Nanobody replacements at the interface with an archaeal DUF424 family protein

Target, the DUF424 family protein: MYVKIHPSGEKEVVAICDEVLIGKKLTQGELELNISESFYKGDKKSVEEVKEIMLASKNLNLVGEETIALAINLKILDKENIIEVCGVEHAQLFSN

Starting binder, a nanobody (VHH): EVQLVESGGGLVQPGGSLRLSCAASGFLDPDSYLSWVRQAPGKGLEWVSYIDQFAILINYADSVKGRFTISRDNSKNTLYLQMNSLRAEDTASYYCARGHQGDTDIDVWGQGTLVTVSS

This is the structural model for those sequences.
């Protein structure tokens, strides 16, 4: 999984993405999901590293089946907060 | 404090194009989104398009999908609406608006820019 950390003022957003999805631009109905390299293509991390990052992070931006399944398994993400565009799952978590 | 200022409105013939801009000042939180909302003369507000802070998730009203493109340039803190294949029913004041994910309320509005589509 790719992990990239984005500063946003005094806060940060951690972008986590399944590797195979990088660069895809998906459109279904009214929704467009842009899986841009500039936002998602960070460092490759192991599943264990990603678990630690997810649990330590307040603001998460998640794309892909593997990434979403991990967040659900850690119980930091409810299934009802997941959107799907062309079979690709996406969720955003904010802890403010 | 966040302020939004629209520009780029004007008179255009049917089938024509316009590009609206919305200059944002101040800091936008990670959960912020920006929208274009329009109001035709004598009508209520109609949501047009939505873009999150990082341009990852984008949404369009059915009435404009395929004709309008929302985008943003975070280095300039500016939101854009490219409007193509304009129709008379697109005549409206167009507003830039800021909200937060998970909340239906808009907490910052621009002053609007008028678009008139007429032959």
């Amino acid at each position: 999984m790719y992990v990239k950390i984005h500063p946003s003022g005094e806060k940060e957003v951690v972008a986590i993405c399944d590797e195979v999805l990088i660069g895809k631009k998906l459109t279904q109905g009214e929704l467009e999901l842009n899986i841009s390299e500039s936002f998602y293509k960070g460092d490759k991390k192991s599943v264990e590293e990603v678990k630690e990052i997810m649990l330590a992070s307040k603001n998460l931006n998640l794309v892909g089946e593997e990434t979403i399944a991990l967040a659900i398994n850690l119980k930091i993400l409810d299934k009802e907060n997941i959107i799907e565009v062309c079979g690709v799952e996406h969720a955003q978590l904010f802890s403010n | 404090e966040v302020q939004l200022v629209e520009s780029g409105g004007g008179l255009v013939q049917p089938g024509g194009s316009l590009r609206l801009s919305c200059a944002a000042s101040g800091f936008l939180d990670p959960d912020s989104y920006l929208s274009w909302v329009r109001q035709a003369p004598g009508k209520g507000l109609e949501w047009v398009s939505y873009i999150d802070q990082f341009a990852i998730l984008i949404n369009y009203a059915d009435s404009v999908k395929g004709r309008f493109t929302i985008s943003r340039d975070n280095s300039k803190n500016t939101l854009y609406l490219q409007m193509n294949s304009l129709r008379a029913e697109d005549t409206a004041s167009y507003y830039c608006a800021r909200g937060h994910q998970g909340d239906t309320d808009i907490d910052v509005w621009g002053q609007g820019t008028l678009v008139t589509v007429s032959s």

The site lay mostly on target strands. Binder Ile56, Ile58 and Tyr60, running from CDR2 into the framework, paired backbone to backbone with target Asn34, Glu32 and Glu30. Beside them, binder Phe54, Ile56 and Leu57 covered a hydrophobic surface formed by target Val13, Phe39, Tyr40 and Ile83. CDR1 lay over target Ser8, Gly9 and Lys11, and both CDR1 and CDR3 reached target Phe94.

Numbering is sequential along each chain and follows no antibody scheme. All structures and effects on binding were computed from a model's assessment of the interface, not measured. Each candidate was made from the working design, the best so far, and compared with it.

The first candidate, L57I, scored below the starting design. Binder Leu57 had rested against target Ile83, and with isoleucine the complex could not be placed reliably. Moving the branch closer to the backbone may have spoiled the fit, and leucine stayed.

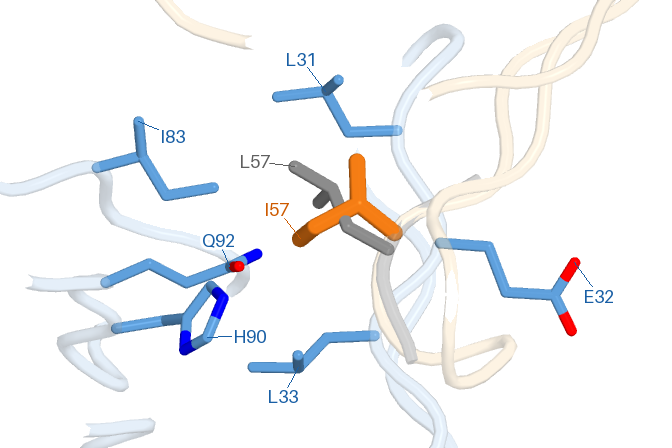
L57I near target Leu31, Ile83 and Gln92, with the old side chain gray, the new one orange and target residues blue. The close-ups each come from a single predicted structure, whose polar contacts are dashed; the discussion ignores those that don't recur across predictions.

I58Y was expected to reduce affinity. Binder Ile58 had both paired with the backbone of target Glu32 and packed against that residue, whereas the tyrosine variant gave no dependable pose. A compact, beta-branched residue may suit this strand better than a large ring.

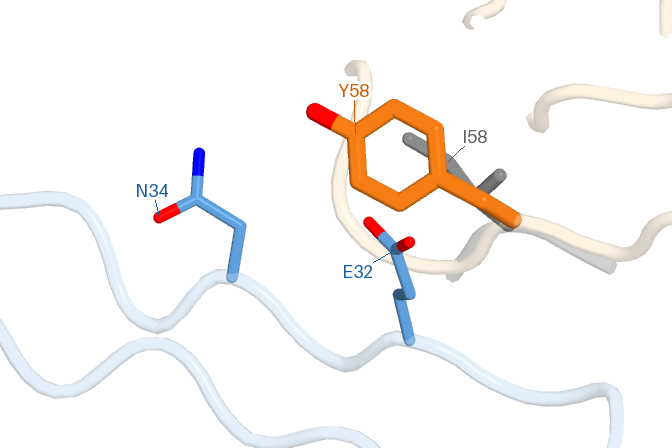
I58Y beside target Glu32 and Asn34.

With I56V, predicted affinity rose, and the candidate became the working design. Valine kept the backbone hydrogen bond to target Asn34 and the packing against Phe39 and Tyr40, while binder Phe54 gained contact with target His6. Being one carbon smaller may have let it settle more easily against the aromatic rings.

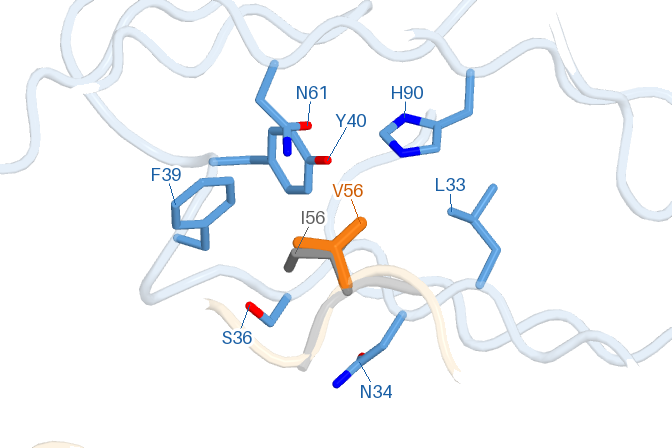
I56V among target Leu33, Asn34, Phe39 and Tyr40.

A55G/Q101P was inferior by the score and was set aside. Binder Ala55 had grazed target Asn34, and binder Gln101 had lain against target Phe94. The variant's placement was uncertain. Glycine loosens a backbone and proline constrains it, so either could have disturbed its loop.

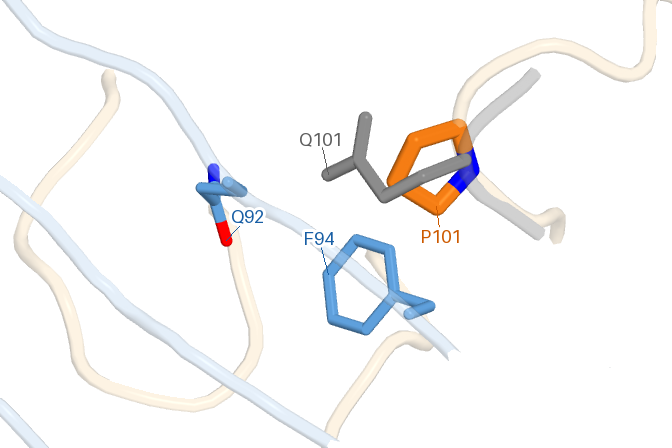
Q101P laid onto the earlier design's pose, near target Gln92 and Phe94.

D52P/V56I scored far below the working design, and no reliable complex emerged. Proline removed the group through which binder Asp52 had hydrogen-bonded to target Gln92, while isoleucine restored the less favored side chain against target Phe39 and Tyr40. The size of the drop suggested a cost beyond that reversion, although D52P was not tested alone.

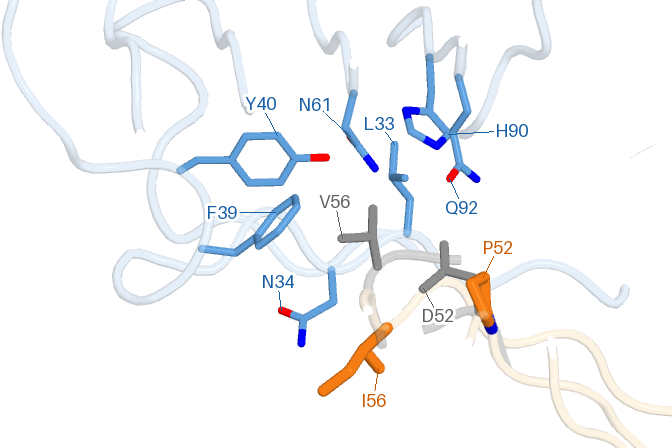
D52P/V56I laid onto the earlier design's pose, near target Phe39, Tyr40 and Gln92.

Predicted affinity fell with D29E/P30N. Binder Asp29 had only brushed target Ser8 and Lys11, and Glu29 found no lasting partner. Binder Asn30 hydrogen-bonded to target Ser8 and met Val13 and Phe94, but lacked proline's packing against Ser8 and Lys11. Binder Phe27 and Phe54 also lost target Ser8 and His6, respectively. The new bond apparently did not repay the lost packing.

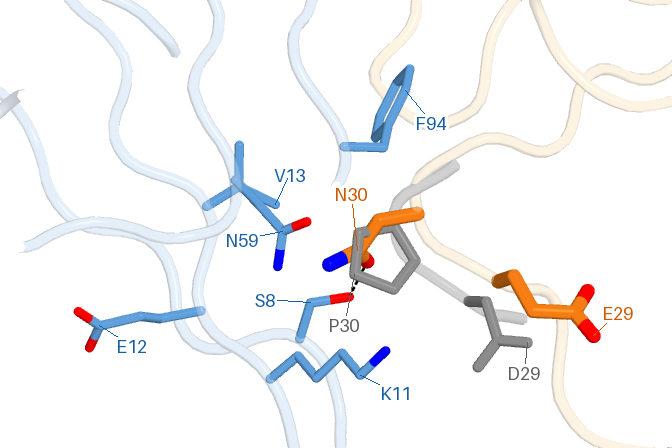
D29E/P30N near target Ser8, Lys11, Val13 and Phe94.

F27Y scored about level with the working design and was not kept. Tyrosine lay against target Ser8 and Gly9 as phenylalanine had, and added a hydrogen bond to the Ser8 backbone. Binder Pro30 lost target Ser8 and binder Phe54 lost target His6, which may have offset the gain.

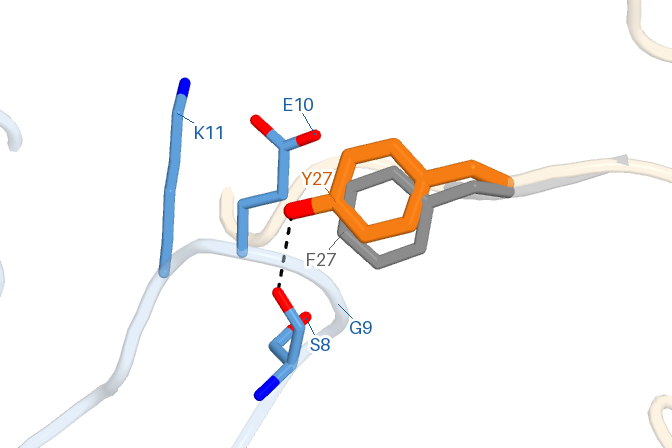
F27Y beside target Ser8, Gly9 and Lys11.

N59W/Q101V was far superior by the score and became the working design. Binder Trp59 met target Glu30 and Leu31, as asparagine had, and binder Val101 took over glutamine's contact with target Phe94. Binder Leu57 also reached target Leu31, and binder Asp62 gained a backbone hydrogen bond to target Glu30. Nonpolar side chains probably covered the target's leucine and phenylalanine better than the amides had, but the two contributions could not be separated.

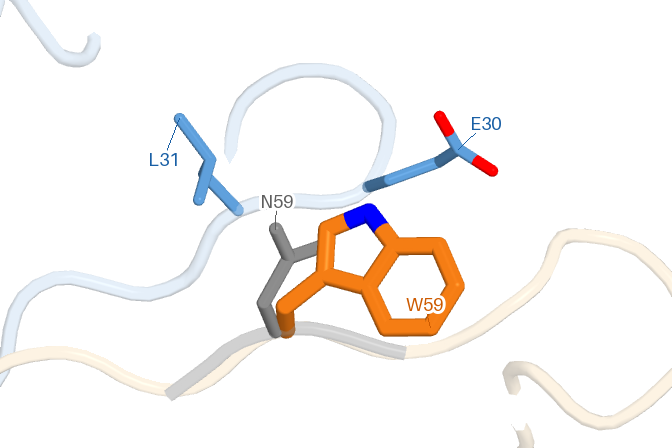
N59W beside target Glu30 and Leu31.

Y50L left predicted affinity essentially unchanged, so tyrosine stayed. Binder Tyr50 had only skimmed target Leu31, and leucine made no consistent contact, although binder Phe54 regained target His6. Position 50 seemed to contribute little directly.

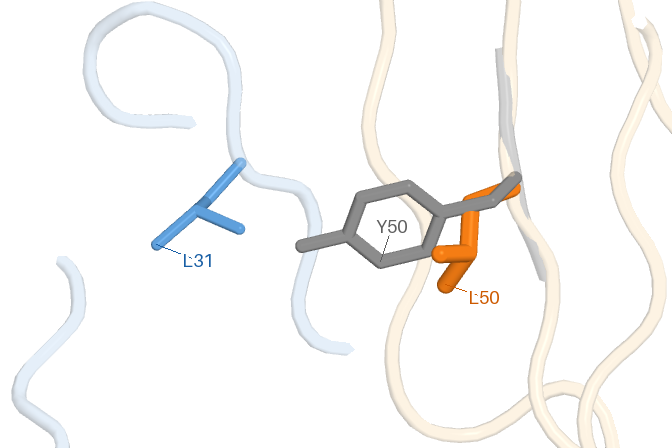
Y50L near target Leu31.

For P30G, predicted affinity was lower. In the working design, binder Pro30 nestled against target Ser8, Lys11, Val13 and Phe94, whereas glycine offered only a backbone hydrogen bond to Ser8. As with the earlier asparagine, a polar bond seemed a poor exchange for a ring that both filled space and stiffened CDR1.

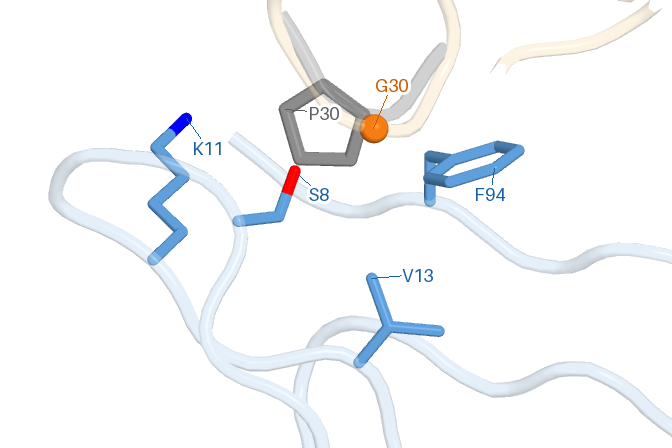
P30G among target Ser8, Lys11, Val13 and Phe94.

F27L was comparable by the score and was not carried forward. Leucine gave up the ring's contacts with target Ser8 and Gly9, while binder Phe54 picked up target His6. Together with the tyrosine result, this suggested that little depended on how position 27 met the target.

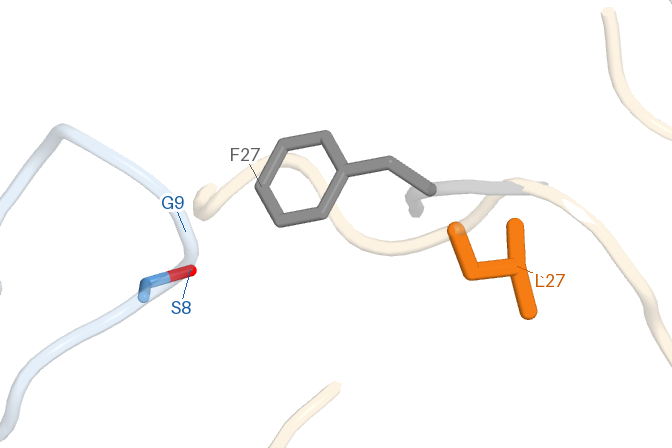
F27L near target Ser8 and Gly9.

A55L scored below the working design. Where alanine had made only glancing contact with target Asn34, binder Leu55 formed a backbone hydrogen bond to it, and binder Val101 gained packing against target Gln92. These added contacts did not explain the decline.

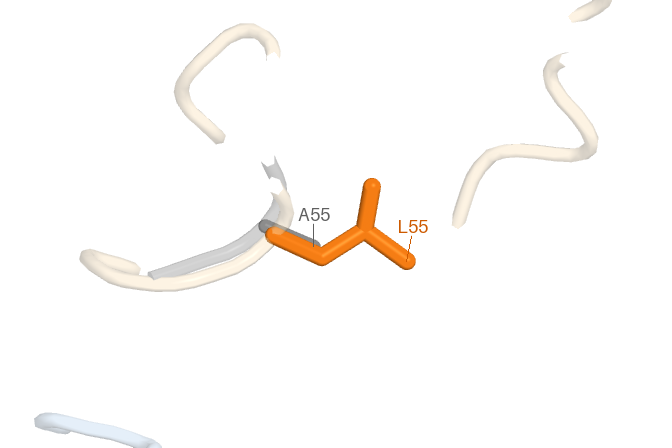
A55L, with no target residue close enough to be drawn.

F27Q/D52Q was expected to reduce affinity. Binder Gln27 kept target Gly9 but lost Ser8. Binder Gln52 sat loosely near target Asn61, His90 and Gln92, without aspartate's hydrogen bond to Gln92. Because position 27 had tolerated other replacements, the missing bond was the likelier cause, though the pair left this unproven.

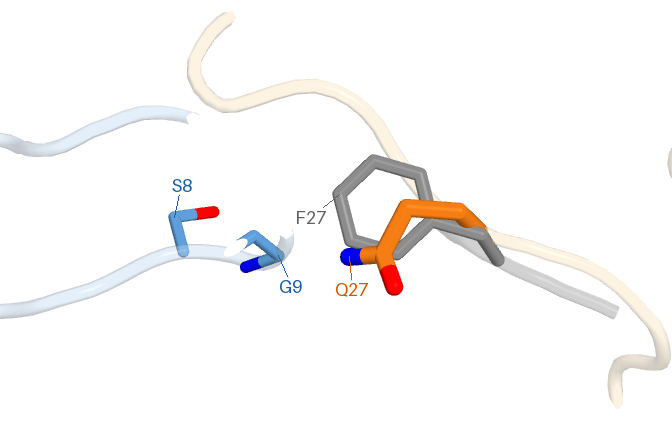
F27Q near target Ser8 and Gly9.

Predicted affinity fell sharply with D52E/L57P, which yielded no trustworthy pose. Binder Asp52 had bonded to target Gln92, and binder Leu57 had bridged target Leu31 and Ile83. Glutamate may have been too long for that bond, and proline may have distorted the paired strand while removing leucine's packing. Either or both could have been responsible.

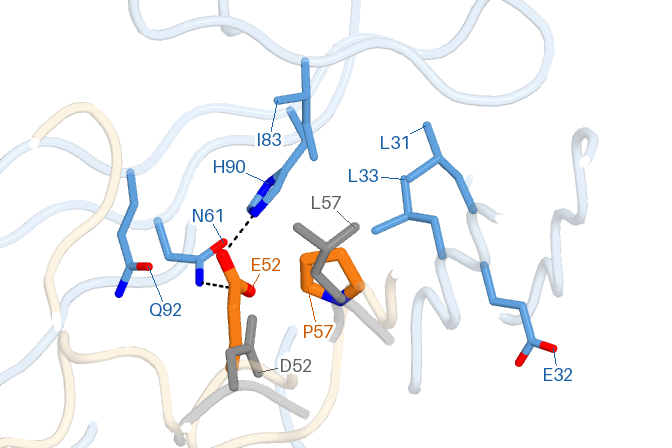
D52E/L57P near target Leu31, Ile83 and Gln92.

V56T made little difference to predicted affinity, and valine was retained. Threonine preserved the backbone bond to target Asn34 and the contact with Tyr40, but lost Phe39. Since it resembles valine in shape, and the larger isoleucine had fared worse, size appeared to matter more here than a wholly nonpolar surface.

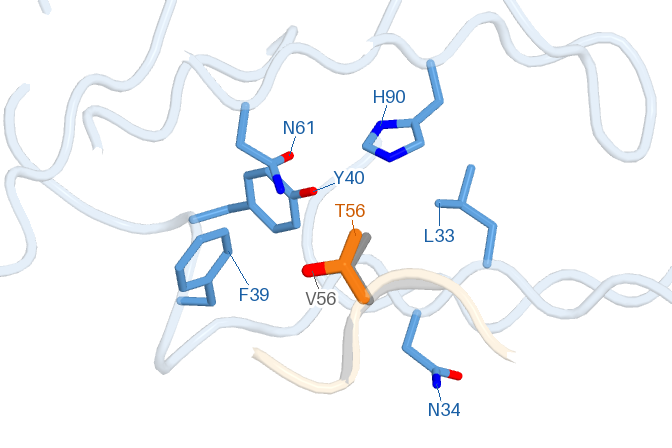
V56T among target Asn34, Phe39 and Tyr40.

Q53H was expected to enhance affinity and entered the working design. Binder Gln53 had hydrogen-bonded to target Ser8 at the start but by now had no stable contact, and histidine only grazed that serine. Elsewhere, binder Phe54 regained target His6 and binder Val101 reached target Gln92. The benefit may have been indirect, though each contact had also appeared in candidates that brought no improvement.

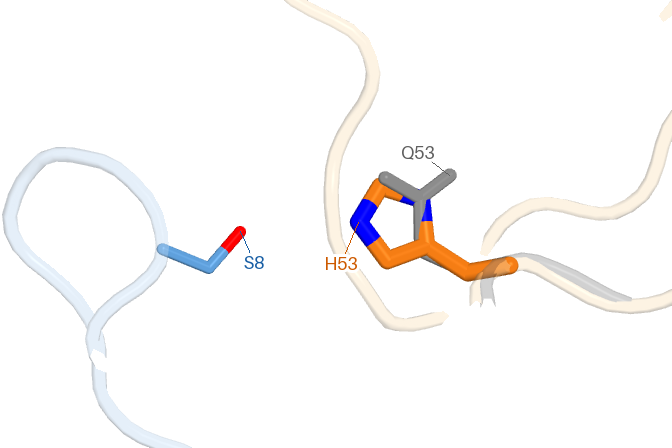
Q53H near target Ser8.

F54L was far inferior by the score. Binder Phe54 had spanned target His6, Val13 and Phe39, and with leucine the nanobody had no well-defined placement. Leucine is also hydrophobic, so the patch probably needed the reach and flat face of the aromatic ring.

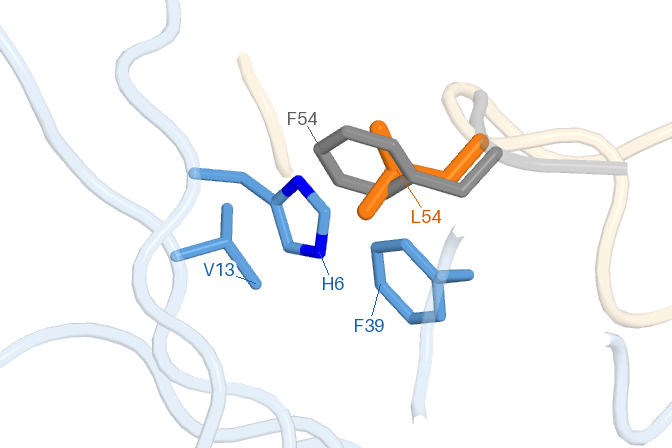
F54L among target His6, Val13 and Phe39.

The best design overall carried Q53H/I56V/N59W/Q101V. It scored far above the start, and its interface was predicted with confidence.

Final sequence: EVQLVESGGGLVQPGGSLRLSCAASGFLDPDSYLSWVRQAPGKGLEWVSYIDHFAVLIWYADSVKGRFTISRDNSKNTLYLQMNSLRAEDTASYYCARGHVGDTDIDVWGQGTLVTVSS

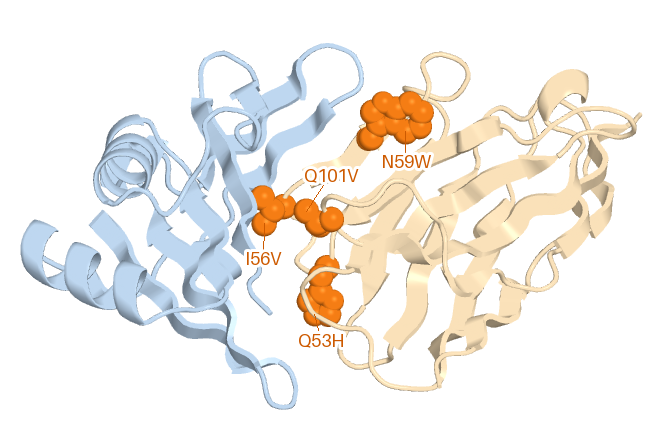
The whole final complex, with the target pale blue, the binder pale orange and side chains that differ from the start as orange spheres.

The predictions favored a binder that paired its backbone at positions 56, 58 and 60 with target Asn34, Glu32 and Glu30, and surrounded that pairing with well-fitted side chains. These were an aromatic Phe54 against target Val13 and Phe39, a small beta-branched valine or threonine at 56, Leu57 between target Leu31 and Ile83, and isoleucine over tyrosine at 58. Binder Trp59 and Val101, tested only together, were strongly preferred to polar amides against target Leu31 and Phe94.

Around that core, the predictions favored binder Pro30 for its packing, histidine at 53 and alanine over leucine at 55 for less clear reasons, and probably the short Asp52 for its bond to target Gln92. Binder positions 27 and 50 tolerated the single replacements tried. The changes to avoid were removing the ring at 30 or 54, adding bulk at 55, 56 or 58, and altering Leu57. New prolines at 52, 57 and 101 also appeared only in inferior candidates, though always alongside a second replacement.